A helical minibinder against a Por secretion system sorting domain protein

The starting design is a 71-residue minibinder that lays its first two helices across the strands and neighbouring loops of its target, a Por secretion system C-terminal sorting domain-containing protein from Bacteroidaceae. All the structures and outcomes here are computed, not measured.

Target sequence: MDKRSNKTFEFQLDTEKGVLCLSDLLINTMVYLYNDNGYLQVKELCISSSLTLELPKRGTYVLVILHPASEVVVRRIIY

Starting binder: QESKVSRLFEFFKEIIEFLIKNGSSKEQIEFAKDKIIEIIRYFLEENGEEGEEAVIFFSFFFSFLLYLYLQ

Co-folded model of the target and the binder:
Amino acid sequence: MDKRSNKTFEFQLDTEKGVLCLSDLLINTMVYLYNDNGYLQVKELCISSSLTLELPKRGTYVLVILHPASEVVVRRIIY
Amino acid sequence: QESKVSRLFEFFKEIIEFLIKNGSSKEQIEFAKDKIIEIIRYFLEENGEEGEEAVIFFSFFFSFLLYLYLQ
Repeated sequence: MDKRSNKTFEFQLDTEKGVLCLSDLLINTMVYLYNDNGYLQVKELCISSSLTLELPKRGTYVLVILHPASEVVVRRIIY
Repeated sequence: QESKVSRLFEFFKEIIEFLIKNGSSKEQIEFAKDKIIEIIRYFLEENGEEGEEAVIFFSFFFSFLLYLYLQ
């Protein structure tokens, strides 16, 4: 059986400040953040291994992380 | 004024186009499609039966588009 090999990015949410920190991203990772009404808040093509996102309001967000060498990540972020 | 359905359609399209343009495998793209349908269902949850019908349409439509793109 082939074992899946991938890099897993890390994220941390500062629930007091509403700051979402992404780390260990692959170069050329695309990051999307949508609010709970379906509006795009962030679209970033990352050229470094880290990205910091500010969440403007309390609420639920959807984080999408895309890189051709990794599995697609889709996460709900609750702030 | 863009409708919520139209915004979700453009979101899906943009993600799929990115994966195709960057040479993602068919398996990765199908996985992404399934995850995006889950998000669309979440955003259309308040629309009841009509929202569920839209989700089914999106799933079918985008599966067909992926078939065409991956020929």

On helix 1, F11, I15, F18 and L19 cover a largely hydrophobic surface made of target M30, Y32, Y34, V64, L66 and V72. Binder R7 hydrogen bonds to the backbone of target N37, and binder E14 forms a salt bridge with target K43. Helix 2 runs from target S70 past V72, V74 and V62 to R76. Each mutant is compared with the reference, the best design so far.

The first mutant, F18->Y/F43->M, has higher predicted affinity than the starting design. On helix 1, Y18 covers target M30 and L66 just as the phenylalanine did. On helix 2, M43 stays against target D36 and V62 but lets go of N35. A flexible methionine may suit this junction of strand and loop better than a rigid ring, though the swaps cannot be credited separately. Both are carried forward.

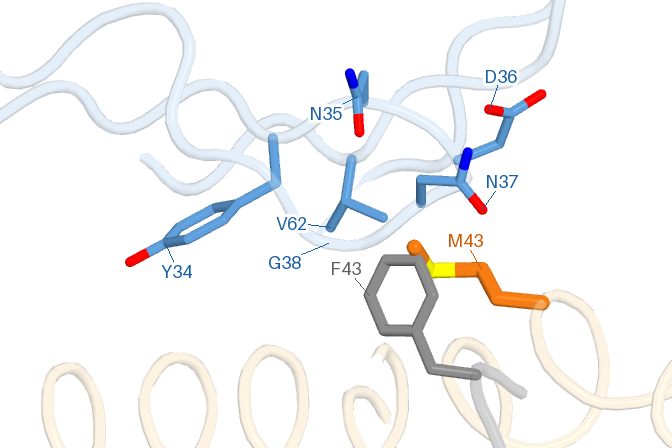
F43->M beside target N35, D36 and V62, with the old side chain in gray, the new one in orange and the target's residues in blue. Throughout, dashed lines are the polar contacts of just the one model drawn; the text follows the consensus of the predictions, so the two can differ.

Were the binder to take on Q28->E/K35->L, the predicted result would be a large loss of binding. In the reference, these helix 2 residues hydrogen bond to the backbone of target S70 and lie against target V74, respectively. The mutant cannot be placed reliably, so we have no new contacts to read. Glutamate lacks glutamine's amide donor, which may matter next to a backbone.

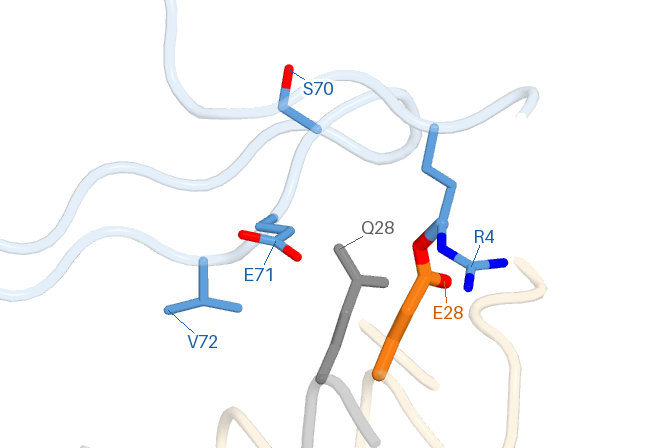
Q28->E near target S70, E71 and V72.

The predicted effect of I15->V/K35->M is much weaker binding. Binder I15 normally sits among target Y32, V64 and L66, and valine is shorter by a carbon, so it may underfill that space. Methionine keeps a long chain at position 35, by target V74, but drops the charge. With no dependable model of the complex, either swap could be responsible.

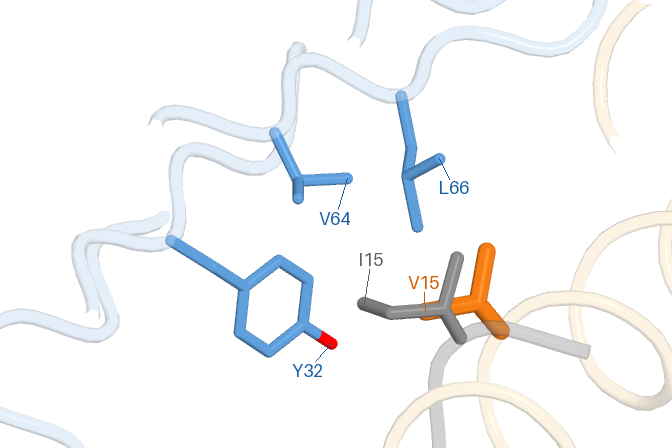
I15->V among target Y32, V64 and L66.

Once L8->E/F31->M/I36->F is in the sequence, affinity is expected to be far lower, and the binder finds no clear position. Before the swaps, L8 meets target G38, F31 grazes target V72 and I36 rests on target V74. A new charge at 8 or a bulky ring at 36 could disturb the helices as well as the interface.

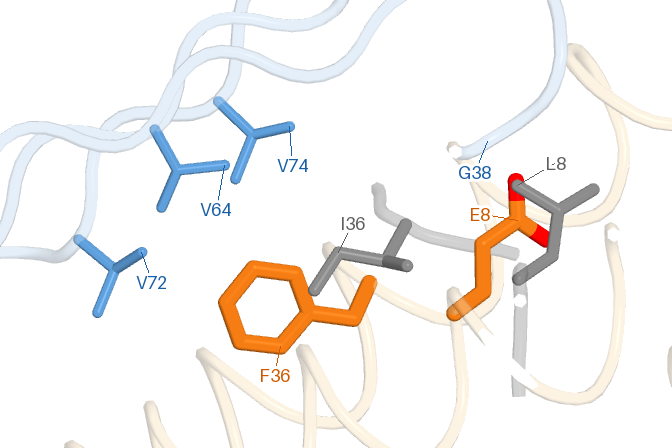
I36->F and L8->E, with target G38, V72 and V74.

Under S24->W/Y42->M, predicted affinity moves sharply upward. Serine 24, in the loop between the first two helices, had no lasting contact, whereas tryptophan spreads over target L66, H67, P68 and V72. Its broad ring is well suited to covering proline and aliphatic side chains. M42 gives up the tyrosine's packing with target T60 and only brushes R76, which now pairs with binder E46. The tryptophan looks the likelier contributor, but it is not tested alone. This becomes the reference.

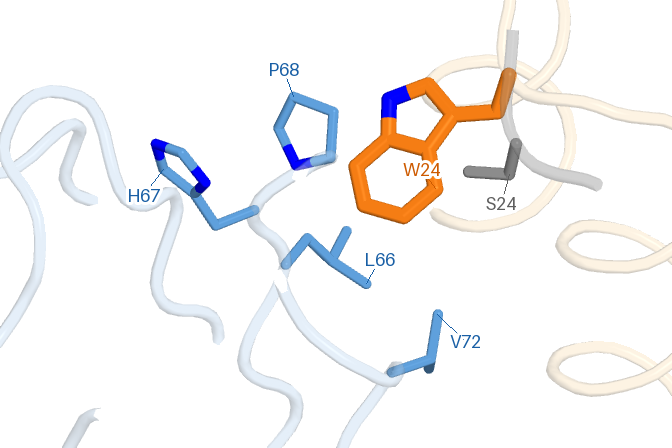
S24->W beside target L66, H67, P68 and V72.

K4->L/I15->V/K35->D has much lower predicted affinity than the new reference, with no trustworthy placement. Leucine cannot supply the side-chain hydrogen bond that lysine 4 can offer the backbone of target D36. Valine again shortens the residue facing target Y32 and V64, and aspartate puts a short, charged group by target V74. All are plausible costs.

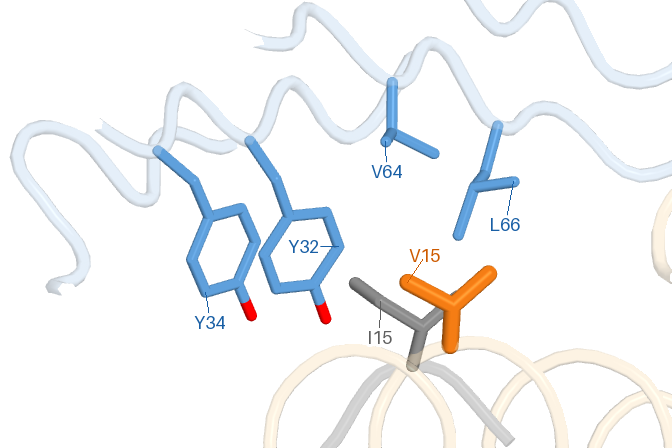
I15->V with target Y32, Y34, V64 and L66.

With M42->I/Y69->L, the model predicts a large loss of binding. Locally, I42 looks fine, settling against target V62 and R76 where methionine hardly reached R76. Position 69, on helix 3, has no steady contact with either side chain. Yet binder I15 comes away from target Y32 and V64, which suggests that the helices have shifted. We cannot tell which swap causes that.

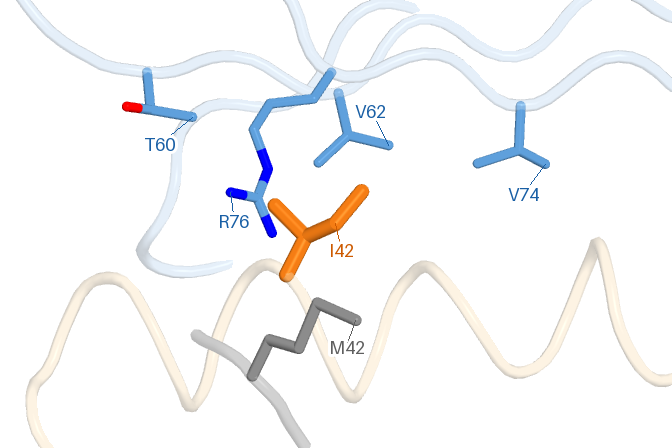
M42->I near target V62 and R76.

Binding is predicted to get much weaker with A32->S/M43->L/G48->K. S32 still meets target V72, though it brings a hydroxyl to a nonpolar spot. L43 keeps the contacts with target D36 and V62 and adds G38, while loop position 48 stays off the interface. Again binder I15 loses target Y32 and V64, and gains along helix 2 apparently do not compensate.

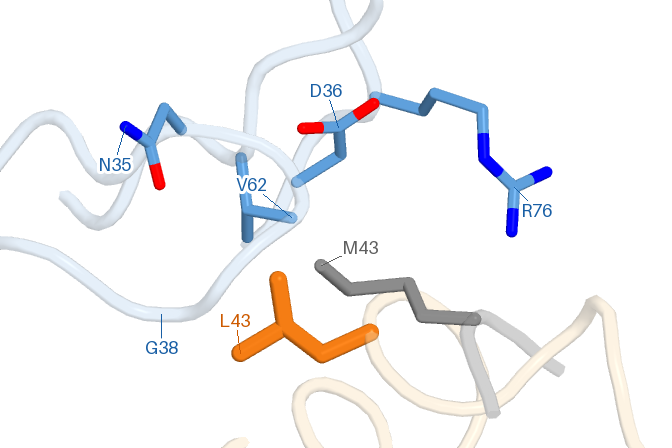
M43->L beside target D36, G38 and V62.

After R7->Y/Q28->V, computed affinity is far lower. Y7 lies against target G38 and Y39 and hydrogen bonds to Y39, but the arginine's bond to the N37 backbone is gone. A long hydrogen bond donor may simply fit that loop better. V28 only skims target V72, where glutamine also skimmed P68, and binder F31 slips off V72.

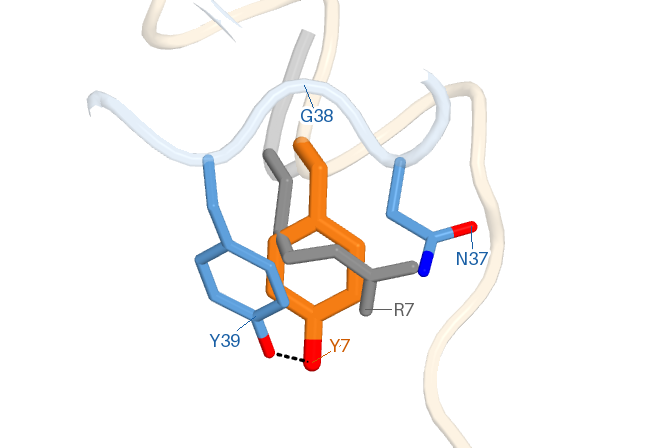
R7->Y alongside target N37, G38 and Y39.

Y18->F/M43->G sends predicted affinity steeply downward, leaving the binding position unresolved. The starting design had phenylalanine at 18 and still covered target M30 and L66, so glycine is the stronger suspect. It removes the side chain that met target D36 and V62, and it tends to destabilize a helix.

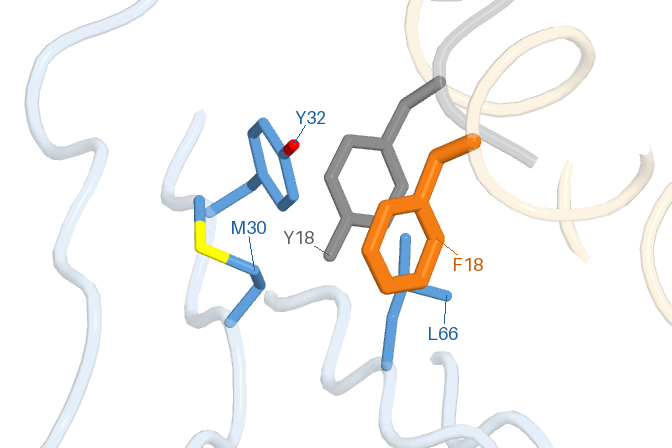
Y18->F near target M30 and L66.

For K4->P/R7->N, modelled affinity falls well below the reference, and no convincing complex emerges. Both original residues hydrogen bond to the backbone of one target loop, K4 at D36 and R7 at N37. Proline has no donor and may distort the start of helix 1, while asparagine has much less reach than arginine.

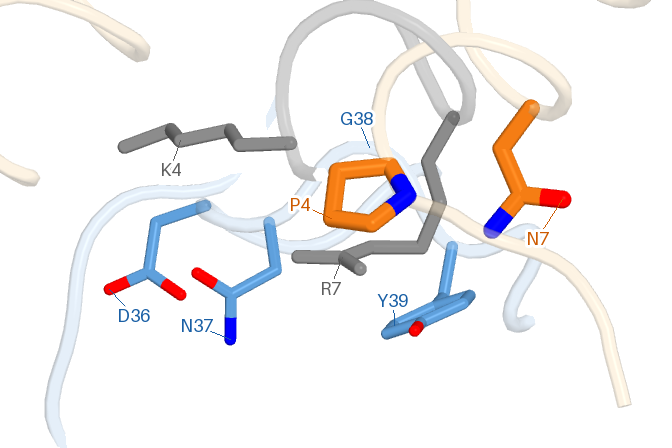
R7->N and K4->P by the target loop from D36 to Y39.

Introducing E14->Q/E46->D would give a large predicted loss of binding. Q14 hydrogen bonds to target Y34, but gives up the glutamate's hold on target Y32 and its salt bridge with K43. D46 keeps its charge yet no longer reaches target R76. Two chemically mild swaps thus remove the ion pairs flanking the hydrophobic surface, which suggests that both charge and length matter.

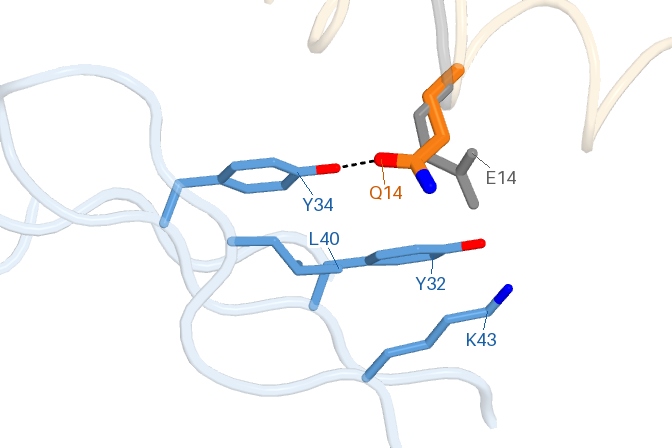
E14->Q with target Y32, Y34 and K43.

The expected effect of I15->M/A32->Y/M42->Q is much weaker binding. M15 keeps target Y32 but trades V64 for L66. The binder's new tyrosine at 32 extends from target V72 to V74, and Q42 is as marginal at target R76 as methionine was. Binder E14 loses its salt bridge with target K43, perhaps because the larger side chains displace helix 1.

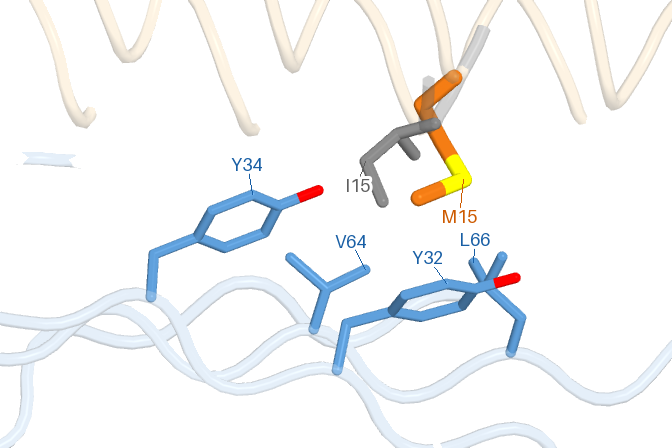
I15->M among target Y32, V64 and L66.

With W24->M/F31->K/M43->F in place, affinity is predicted to be far lower. Methionine 24 retains only target P68 from the patch that tryptophan covered. K31 exchanges the ring's packing on target E71 and V72 for a salt bridge with E71, and F43 touches target V62 but not D36. The new ion pair seems a poor return for the lost nonpolar surface.

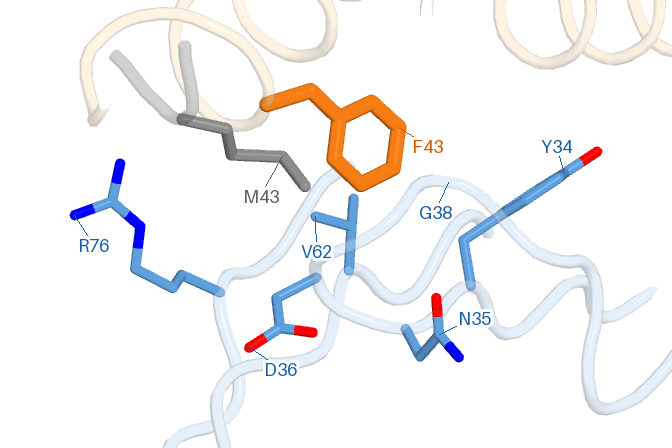
M43->F near target D36 and V62.

Under L8->K/F11->Y, computed affinity drops a long way. Position 8 stays peripheral, its light contact moving from target G38 to N37. F11 sat among target Y34, V62 and V64, whereas Y11 leaves the valines for Y39 and makes a backbone hydrogen bond with Y34. The hydroxyl is probably unwelcome against the valines, even though binder F12 moves in on V62.

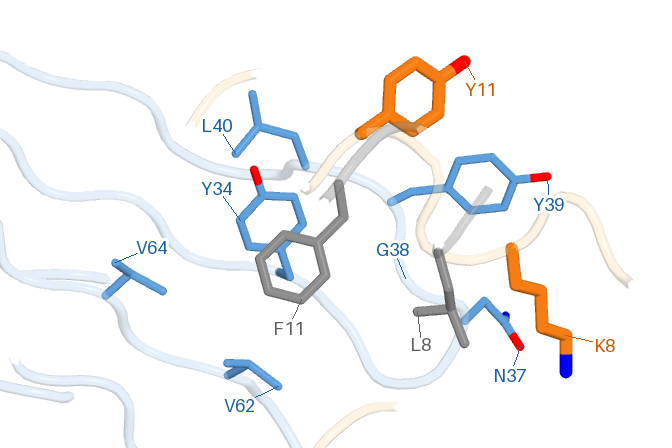
F11->Y and L8->K, with target Y34, N37, Y39, V62 and V64.

L19->F/W24->N has greatly reduced predicted affinity and no well-defined position on the target. Both original residues touch target L66, and W24 also covers H67, P68 and V72. A small, polar asparagine is unlikely to replace that ring, and phenylalanine at 19 may crowd its neighbours.

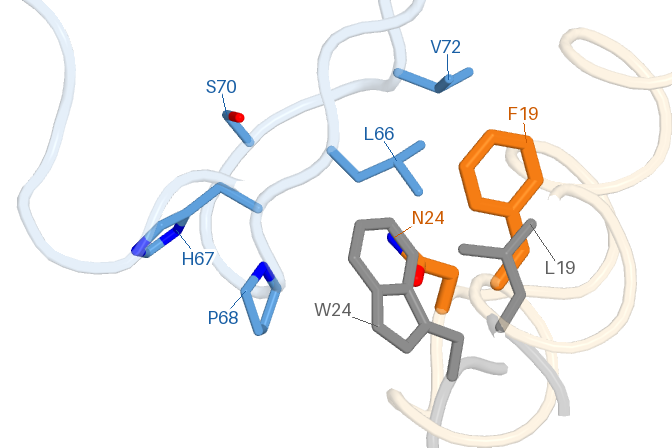
W24->N and L19->F near target L66, H67, P68 and V72.

Were the binder to carry Y18->W/Q28->H/F31->R, we would expect a large loss of binding. W18 still covers target M30 and L66, and H28 only brushes target E71 instead of P68 and V72. Like lysine earlier, R31 pairs with target E71 and abandons V72. Binder L19 and I36 also lose target L66 and V74, respectively, so looser hydrophobic packing may be the cost.

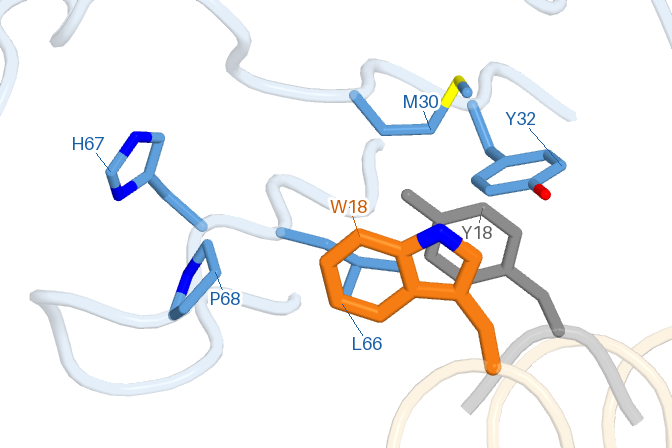
Y18->W beside target M30 and L66.

The predicted effect of E27->K/K35->Q/M42->I is stronger binding. Position 27, on helix 2, reverses its charge without engaging the target. Q35 lies against target V74 as lysine did, and I42, like methionine, only grazes target R76. These contacts do not explain the gain. Since M42->I also appeared in a much poorer mutant, its earlier partner Y69->L now looks suspect, although the new partners could be compensating. All three swaps are kept.

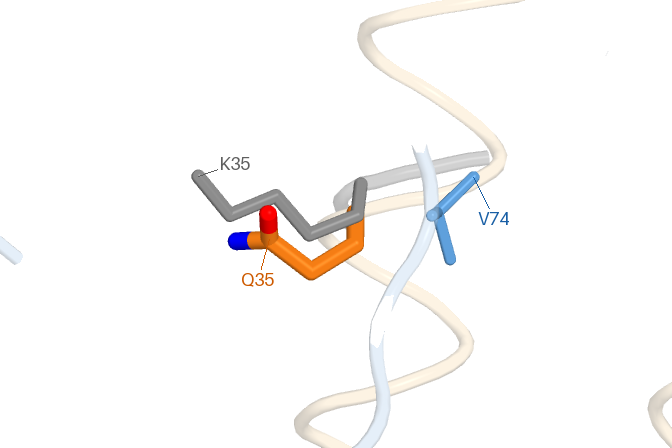
K35->Q next to target V74.

That mutant is the best overall, with a confidently modelled interface and far stronger predicted binding than the start. It carries F18->Y/S24->W/E27->K/K35->Q/Y42->I/F43->M.

Final binder: QESKVSRLFEFFKEIIEYLIKNGWSKKQIEFAKDQIIEIIRIMLEENGEEGEEAVIFFSFFFSFLLYLYLQ

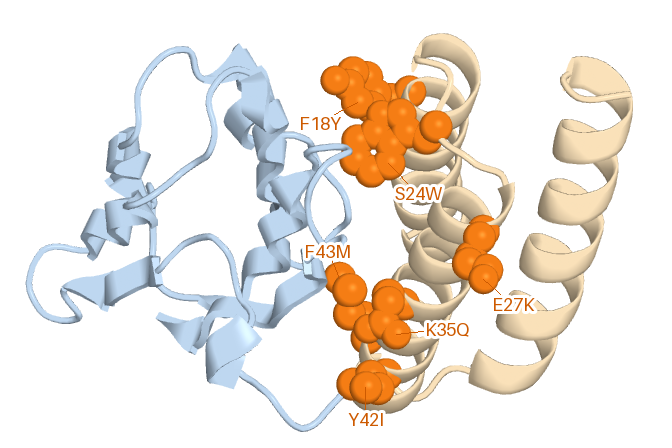
The final complex, with the target in pale blue, the binder in pale orange and side chains that differ from the start as orange spheres.

Every mutant combines swaps, so the preferences at single positions remain inferences. The predictions favor a closely fitted hydrophobic centre, with binder F11 and I15 over target Y32, Y34, V62 and V64, and Y18 and L19 at the M30 and L66 end. They favor a broad aromatic at 24 to cover target L66 through P68. Along helix 2, F31, a small A32, I36 and I39 cover target V72 and V74, and a flexible M43 meets D36 and V62. At 35, the long, polar lysine and glutamine both appear in favored designs.

Around the rim, the predictions favor long donors, binder K4 and R7, at the target's D36 and N37 loop, and glutamates at 14 and 46 to reach target K43 and R76. They argue against shortening or neutralizing those residues, shrinking 15 or 24, adding a hydroxyl at 11, or trading the ring at 31 for a salt bridge. A new contact seems to be worth little here if helix 1 is dislodged in making it.